The surface that the binder covers on its target, endoribonuclease YbeY from Alteromonas mediterranea, is a greasy patch with an acidic rim. YbeY is a conserved bacterial enzyme that takes part in RNA processing. The binder is a minibinder of 76 residues, built mainly from three helices. Everything said here about structure or binding is the output of a computation; nothing has been measured.

Target sequence: MTAIIDVQQAFEGEEVISIDIPSPAELELWANAVLKYEGLSDQEVTIRFTDEAESQSLNSEYRGKHKPTNVLSFPFEAPPGIEINLLGDLVICAPVISREAEEQDKQVSDHYAHMTVHGLLHLMGYDHIDDAEAEEMEGKEIDILAQLGIDNPYDADE

Starting binder sequence: MPRRRFDSEEDEAIIAEMERQIREIFRAAREGKSSREELAESLKSLRRKFRREGYDIAFLFVAQRILREEVEEENR

In silico complex, binder last:
Amino acid sequence: MTAIIDVQQAFEGEEVISIDIPSPAELELWANAVLKYEGLSDQEVTIRFTDEAESQSLNSEYRGKHKPTNVLSFPFEAPPGIEINLLGDLVICAPVISREAEEQDKQVSDHYAHMTVHGLLHLMGYDHIDDAEAEEMEGKEIDILAQLGIDNPYDADE
Amino acid sequence: MPRRRFDSEEDEAIIAEMERQIREIFRAAREGKSSREELAESLKSLRRKFRREGYDIAFLFVAQRILREEVEEENR
């Protein structure tokens, strides 16, 4: 059971060092935890790390929202006569993730893990449009992150 | 990896060709004329082609749109 991850870095300007994005090994670990939890194997996914300009452009073009966002999920779908092991693409906006982690007093790596797990579940067809769907999806996120040793991201410690 | 900048006329031509090729693969699947493995490989090969040109996200949306249209046609 292995995830096949194509990692892309799409930052304009100066070369971006890897300290702000997860390593390929971390991404593989997180994706394999999701696949194992969902009973899947040998799935392909592209994970693209980008800046706010591209995130906003994609969000505007494909979602009608004129702002950057933390994760965009673009699932791949094919008719039943095609059995394909391609989940789709995640586009993760590194600056937004870093800012959210700081604002929420989270380790950046934990926040990346959460957003990666969240995005992968979206690629698999989970959503959180209503309360029942949100509870199901969040419950899966909590379970998977716990297996990775990461605290429940939905806890409000005040 | 190069970031693709969209030119509306060039992009429209590329998207139209992409759509035509995806429809051809989906039609072959409906007609049962090729194996599941051949169709999957054709589709993955086609995705790789357009990914190299910076149209990998557009590819996913075009495929979804075609699939939705086919479901609607079957329900009429």

The middle of the patch is formed by the target's Phe74 and Pro75 on a strand, the loop from Phe76 to Leu86, and Leu58 and Tyr62 on a helix. Around it lie the acidic residues Asp6, Glu44 and Asp89, on strands. In the starting design, helix 3 of the binder sets Ile57, Leu60, Phe61 and Leu67 against the greasy middle, while Leu39 and Leu43 of helix 2 and Phe26 of helix 1 cover the loop. Binder residues Arg47 and Arg51 pair with the target's Asp89 and Asp6. This design is the first baseline.

Trial 1 makes three mutations together: phenylalanine in place of Leu39, methionine in place of Leu60 and aspartate in place of Leu67. In the baseline, Leu39 touches the target's Ile82, Leu60 lies over Phe74, Phe76, Gly88 and Asp89, and Leu67 covers Glu77, Ala78 and Pro79. The triple variant is predicted to lose a great deal of affinity for the target, and the baseline stands. The model finds no reliable placement for it, so there are no new contacts to read. A charged aspartate among greasy contacts is a likely contributor, but the trial cannot separate the three.

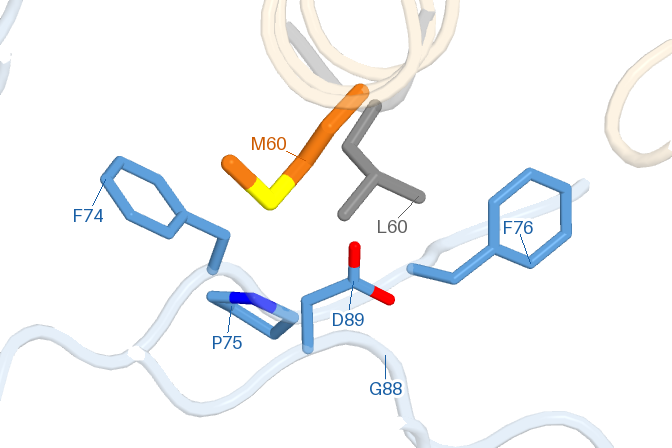
Methionine in place of the binder's Leu60 (orange, old side chain gray), laid onto the baseline's pose beside the target's Phe74, Pro75, Phe76, Gly88 and Asp89 (blue). Here and below, any dashes link polar atoms that lie close in one sampled model; the text goes by what most predictions agree on, which may be fewer bonds.

Trial 2 places glutamate in place of Arg36, a helix 2 residue that only grazes the target's Gly81. The variant is thought to leave this binder about as able to bind the target, by prediction, and the baseline is unchanged. Glu36 rests on Gly81 but brings its negative charge near the target's Glu83, and the binder's Ala40 now meets Ile84. The small gain in contact and the like charge may offset each other.

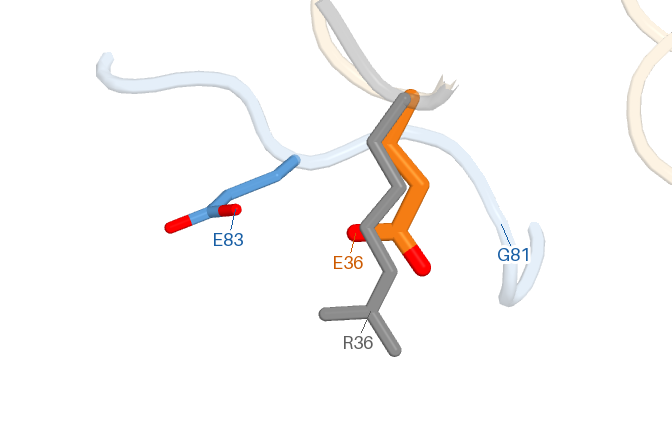
Glutamate in place of the binder's Arg36, near the target's Gly81 and Glu83.

Trial 3 puts glutamate in place of Phe61, which in helix 3 lies against the target's Tyr62 and Phe74. The interface with the target after this mutation is, by prediction, plausibly about as stable as before, and the baseline stays. Glu61 of the binder still touches both aromatic residues and adds a salt bridge with the target's Arg63, while the binder's Arg3 gives up its salt bridge with Glu54. The new charge pairing may make up for the lost aromatic ring.

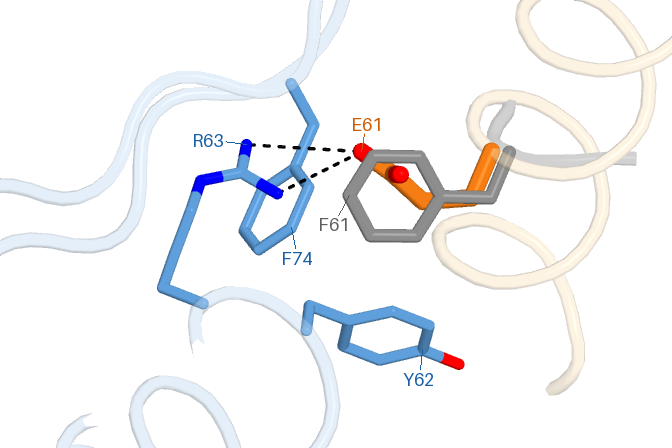
Glutamate in place of the binder's Phe61, with the target's Tyr62, Arg63 and Phe74.

Trial 4 tests leucine in place of Arg51, the helix 2 residue that forms a salt bridge with the target's Asp6 and a hydrogen bond with Thr46. It would seem, from the prediction, that this mutation leaves affinity for the target roughly where it was; the baseline is kept. Leu51 only lies against Thr46. Elsewhere, Ala40 gains contact with Ile84 and Leu60 loses Gly88. The arginine's polar contacts therefore seem to contribute little on balance.

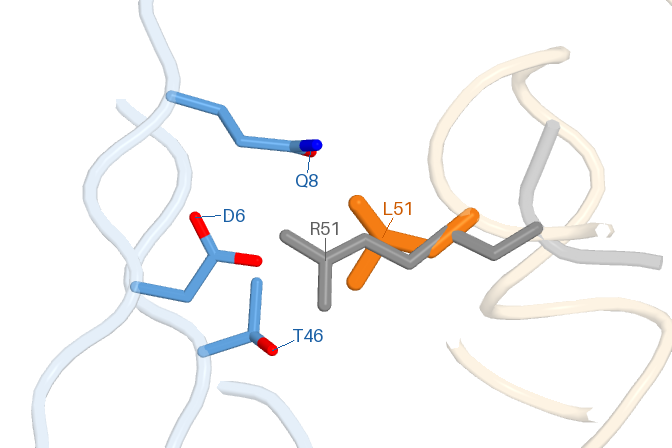
Leucine in place of the binder's Arg51, near the target's Asp6, Gln8 and Thr46.

Trial 5 sets histidine in place of Phe6, which in helix 1 leans on the target's Glu61. Curator note — with histidine here, the binder is predicted to bind the target about the same, and the baseline does not move. His6 has no lasting contact with the target. The salt bridges from Arg3 to Glu54 and from Lys44 to the target's Glu44 also go, while Arg36 gains a hydrogen bond to the backbone of Gly81. Contacts at this edge appear to matter little.

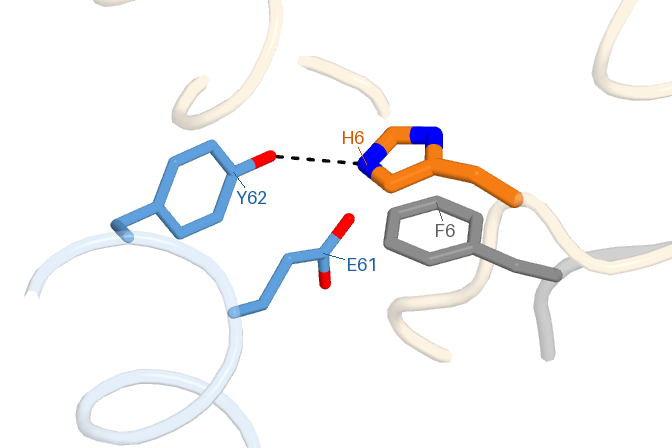
Histidine in place of the binder's Phe6, with the target's Glu61 and Tyr62.

Trial 6 introduces tyrosine in place of Ala40, a small helix 2 residue that comes only lightly near the target's Ile82, Glu83 and Ile84. The variant is predicted to lose much of its affinity for the target, so the baseline remains. No dependable docked arrangement emerges, and the new contacts are unknown. The likely reason is size: a bulky ring takes the place of a very small side chain where the helix runs close to the loop.

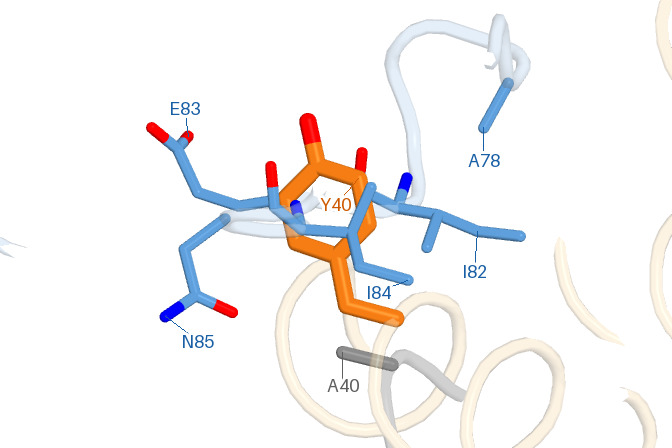
Tyrosine in place of the binder's Ala40, laid onto the baseline's pose beside the target's Ala78, Ile82, Glu83, Ile84 and Asn85.

Trial 7 returns to Arg51, with its salt bridge to the target's Asp6 and hydrogen bond to Thr46, and puts lysine in its place. The variant is thought to leave this binder far better able to bind the target, by prediction, and becomes the new baseline, so Lys51 is carried forward. Lys51 keeps Asp6 and Thr46 and adds a salt bridge with the target's Glu44. Binder residues Arg3 and Arg4 gain contacts with Arg48, Ala10 and Glu12, while Arg3 loses Glu54, and Lys44 loses Glu44 and Asn85. Pairing one positive charge with two acidic residues may help, though leucine's equal standing with arginine in trial 4 suggests that charge is not the whole explanation.

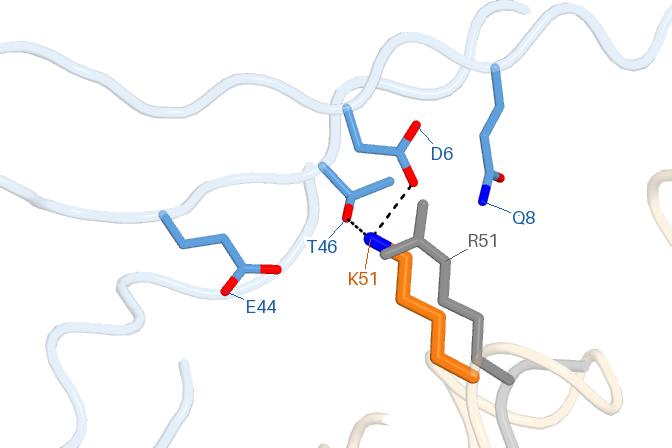
Lysine in place of the binder's Arg51, with the target's Asp6, Gln8, Glu44 and Thr46.

Trial 8 places tyrosine in place of Asp56, which sits at the start of helix 3 with its negative charge near that of the target's Asp89. The interface with the target after this mutation is, by prediction, plausibly less stable, and the Lys51 baseline stays. Tyr56 touches the target's Arg48 and forms a hydrogen bond with it, and Arg36 gains a salt bridge with Glu83, but Arg3 and Arg4 lose their contacts with Arg48, Ala10 and Glu12. Removing a like charge should help, so these contacts do not clearly explain the result.

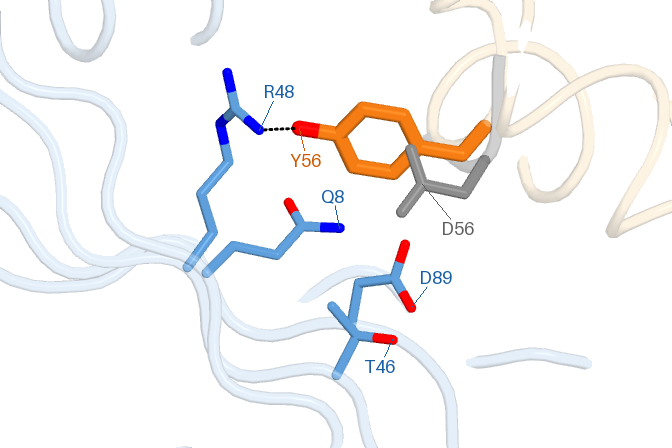
Tyrosine in place of the binder's Asp56, near the target's Gln8, Thr46, Arg48 and Asp89.

Trial 9 puts alanine in place of Leu67, the helix 3 residue that covers the target's Glu77, Ala78 and Pro79. It would seem, from the prediction, that this mutation leaves affinity for the target much lower, and the baseline is retained. The binder no longer settles into a credible position, so its contacts cannot be described. Alanine offers far less greasy surface than leucine, which is the probable cause.

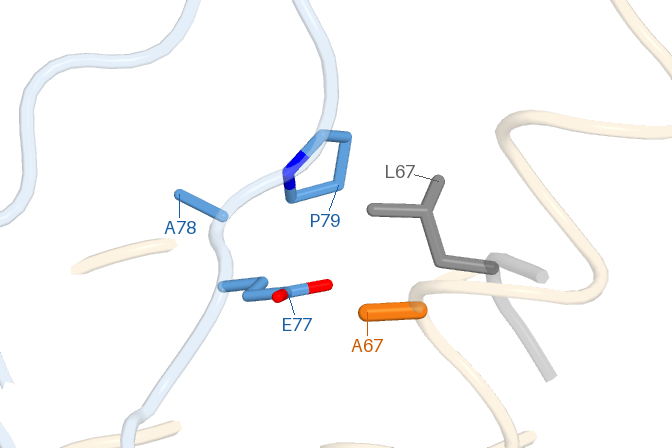
Alanine in place of the binder's Leu67, laid onto the baseline's pose beside the target's Glu77, Ala78 and Pro79.

Trial 10 tests serine in place of Arg5, a helix 1 residue without lasting contact with the target. Curator note — with serine here, the binder is predicted to bind the target about the same, and the baseline holds. Ser5 makes no lasting contact either, which fits a position outside the working interface.

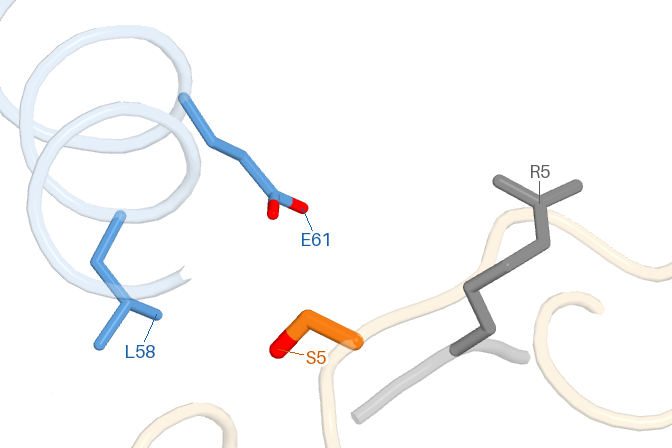
Serine in place of the binder's Arg5, with the target's Leu58 and Glu61 nearby.

Trial 11 combines three mutations: glutamate in place of Arg36, glutamate in place of Lys44 and alanine in place of Phe61. In the baseline these residues touch the target's Gly81, Ile84 and Tyr62, respectively. The triple variant is predicted to gain affinity for the target and becomes the new baseline; Glu36, Glu44 and Ala61 join Lys51. All three new residues keep the contacts of the old ones. Glu44 of the binder now lies near the target's own Glu44, an unfavorable pairing of like charges, and Arg3 and Arg4 lose their contacts with Arg48, Ala10 and Glu12. The contacts do not account for the gain, and it belongs to the three mutations jointly.

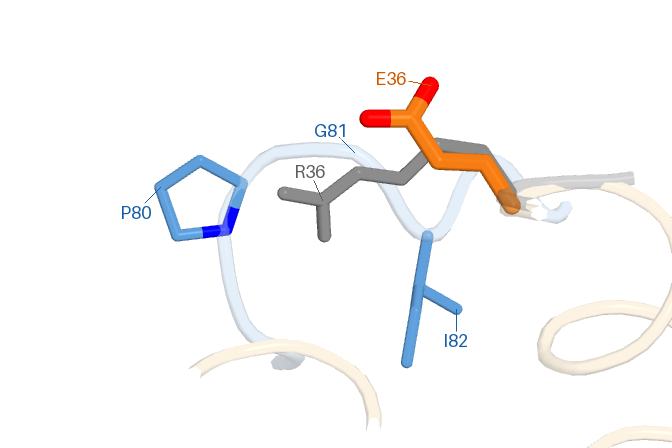
Glutamate in place of the binder's Arg36, beside the target's Pro80, Gly81 and Ile82.

Trial 12 also makes three mutations: leucine in place of Glu36, histidine in place of Leu60 and histidine in place of Gln64. Glu36 touches the target's Gly81, Leu60 covers Phe74, Phe76, Gly88 and Asp89, and Gln64 contacts Glu77 and forms a hydrogen bond with it. The variant is thought to leave this binder far less able to bind the target, by prediction, so the baseline is kept. Leu36 keeps Gly81 and His64 keeps the hydrogen bond to Glu77. His60 gains Leu86 and a hydrogen bond to Asp89 but loses Phe74. A more polar ring in a greasy spot may be part of the cause, but the three are not separated.

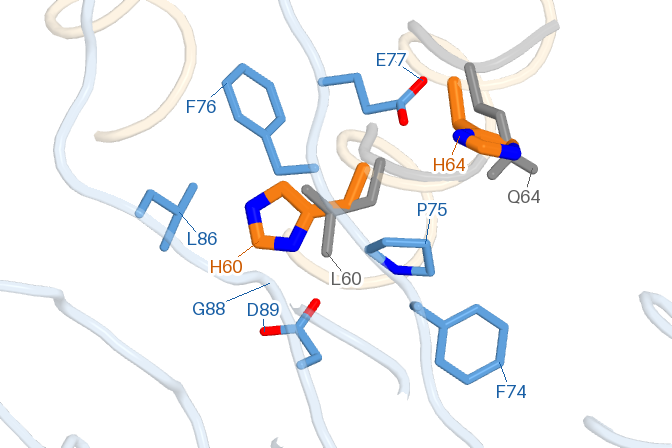
Histidine in place of the binder's Leu60 and Gln64, with the target's Phe74, Pro75, Phe76, Glu77, Leu86, Gly88 and Asp89.

Trial 13 brings together serine in place of Arg5, tyrosine in place of Asp56 and alanine in place of Leu60. Arg5 has no lasting target contact, Asp56 lies near the like charge of the target's Asp89, and Leu60 covers Phe74, Phe76, Gly88 and Asp89. The interface with the target after these mutations is, by prediction, plausibly less stable, and the baseline stays. Tyr56 meets Thr46 and Asp89, and Arg47 gains a salt bridge with Asp89, but Ala60 only skims the surface that leucine covered. That lost greasy contact may contribute, alongside the tyrosine that already fared worse alone in trial 8.

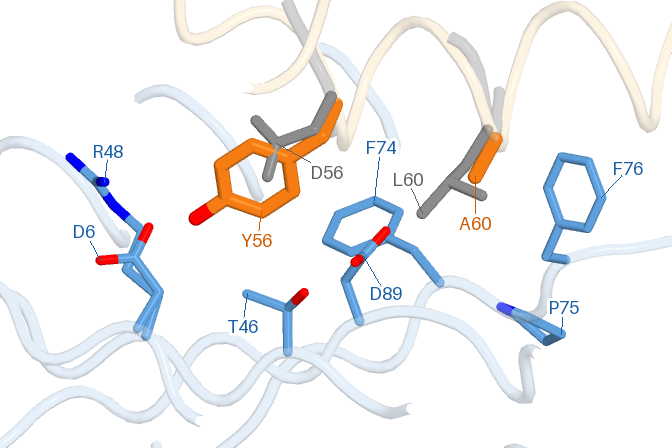
Alanine in place of the binder's Leu60 and tyrosine in place of Asp56, with the target's Asp6, Thr46, Arg48, Phe74, Pro75, Phe76 and Asp89.

Trial 14 puts tyrosine in place of Arg68, a helix 3 residue that only brushes the target's Glu77. It would seem, from the prediction, that this mutation leaves affinity for the target about where it was, and the baseline is unchanged. Tyr68 lies against Glu77 and forms a hydrogen bond with it. Leu67 and Gln64 already contact Glu77 in the baseline, so the extra contact may add little.

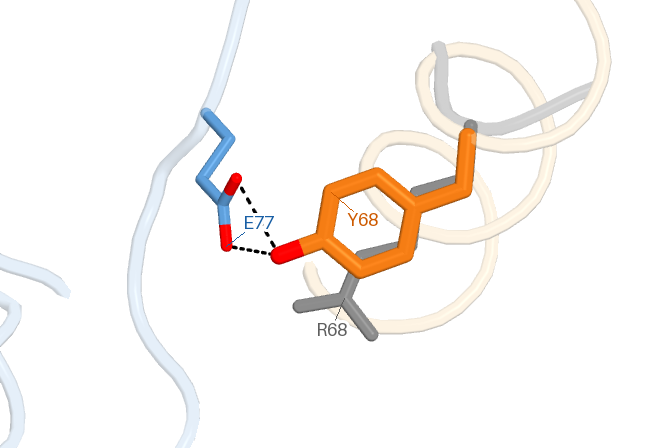
Tyrosine in place of the binder's Arg68, beside the target's Glu77.

Trial 15 sets arginine in place of Met1, which has no lasting contact with the target from its place in the leading loop. Curator note — with arginine here, the binder is predicted to bind the target about the same, and the baseline remains. Arg1 finds no lasting contact either, so the added charge has no evident partner.

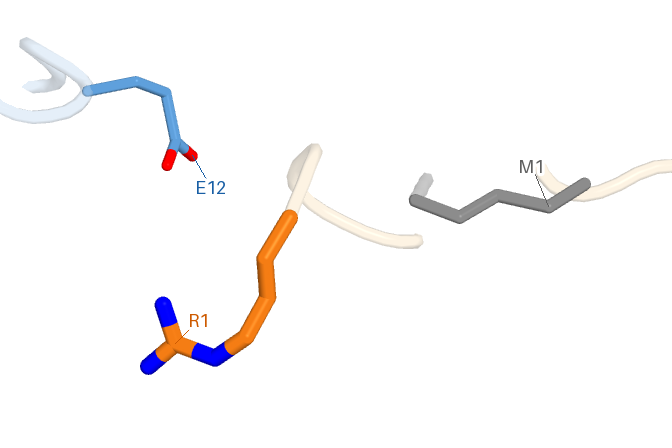
Arginine in place of the binder's Met1, with the target's Glu12 nearby.

Trial 16 joins histidine in place of Pro2, tyrosine in place of Asp56 and alanine in place of Leu60. Pro2 has no lasting target contact; Asp56 and Leu60 have the surroundings described in trial 13. The variant is predicted to lose affinity for the target, and the baseline stands. His2 touches nothing lastingly. Tyr56 forms hydrogen bonds with the target's Gln8 and Arg48, and Arg4 gains a salt bridge with Asp51, yet Ala60 again makes only faint contact. As before, the shrunken greasy side chain may outweigh the polar gains, though its share is not isolated.

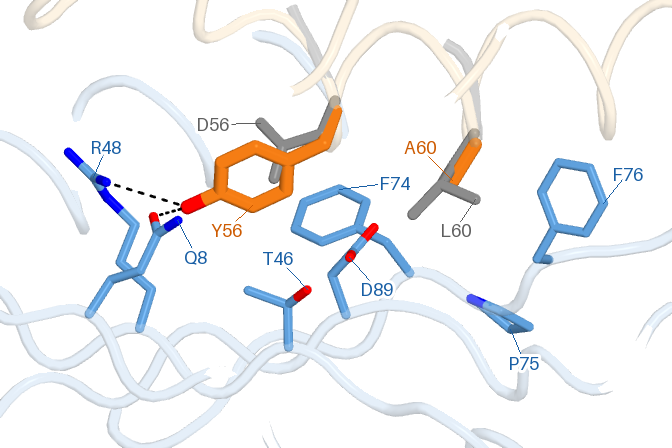
Alanine in place of the binder's Leu60 and tyrosine in place of Asp56, with the target's Gln8, Thr46, Arg48, Phe74, Pro75, Phe76 and Asp89.

Trial 17 places tyrosine in place of Ile57, which in helix 3 lies against the target's Leu58, Tyr62 and Phe74. The variant is thought to leave this binder far less able to bind the target, by prediction, and the baseline is kept. Tyr57 holds those three contacts and adds Asp89 and Val91, while Lys51 loses its salt bridge with Glu44. More contacts accompany a much poorer result, so the contact pattern does not explain it; the larger, more polar side chain may simply suit this spot badly.

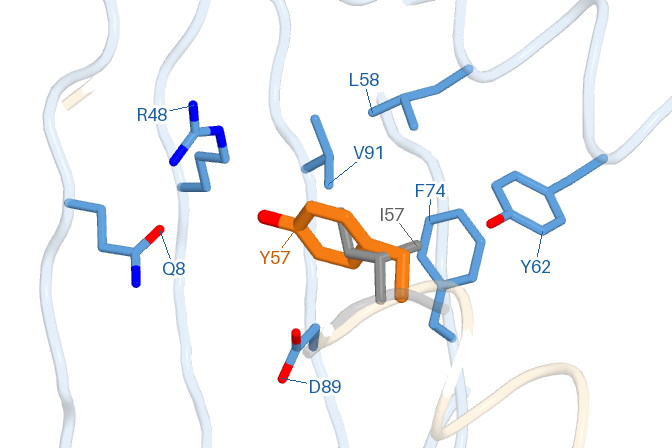
Tyrosine in place of the binder's Ile57, with the target's Gln8, Arg48, Leu58, Tyr62, Phe74, Asp89 and Val91.

Trial 18 puts alanine in place of the same Ile57, with its contacts to the target's Leu58, Tyr62 and Phe74. The interface with the target after this mutation is, by prediction, plausibly far less stable, and the baseline is not replaced. The model gives no trustworthy position for the binder. Alanine probably leaves too little greasy surface here.

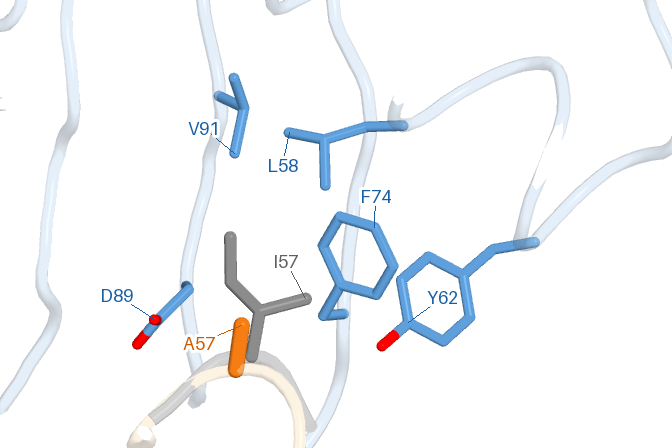
Alanine in place of the binder's Ile57, laid onto the baseline's pose beside the target's Leu58, Tyr62, Phe74, Asp89 and Val91.

The overall best is therefore the variant from trial 11, which carries Glu36, Glu44, Lys51 and Ala61 and is predicted to bind far better than the starting design.

Best binder sequence: MPRRRFDSEEDEAIIAEMERQIREIFRAAREGKSSEEELAESLESLRRKFKREGYDIAFLAVAQRILREEVEEENR

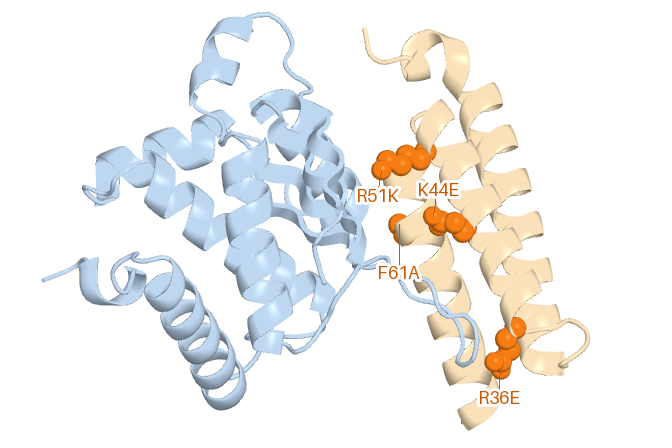
The whole complex, with the target in pale blue, the binder in pale orange and the mutated side chains, at positions 36, 44, 51 and 61, as orange spheres.

What this target wants from a binder, as far as the predictions go, is a well-fitted greasy core on helix 3. They favor isoleucine at position 57, against the target's Leu58, Tyr62 and Phe74, where both a smaller and a larger side chain fare much worse. They favor leucine at 67, over Glu77, Ala78 and Pro79, where alanine alone is costly. Leucine at 60, over Phe74 and Phe76, also looks worth keeping, but its replacements were tried only alongside other mutations. Phe26, Leu39 and Leu43 cover the loop around Pro79 and Ile82; Leu39 was changed only in a combination, and the other two not at all.

At position 51, facing Asp6 and Glu44, the predictions favor lysine over both arginine and leucine. Position 40 calls for a small residue, since tyrosine does badly there. Aspartate at 56 is better left alone despite its like-charged neighbor, Asp89. Glutamate at 36 and at 44 and alanine at 61 are favored as a set, with no way to divide the credit; glutamate at 36 or at 61 alone changed little. Positions 1, 5, 6 and 68 tolerate the single changes tried. The main things to avoid are trimming the greasy side chains at 57 and 67, forcing bulk in at 40, and assuming that added contacts mean tighter predicted binding.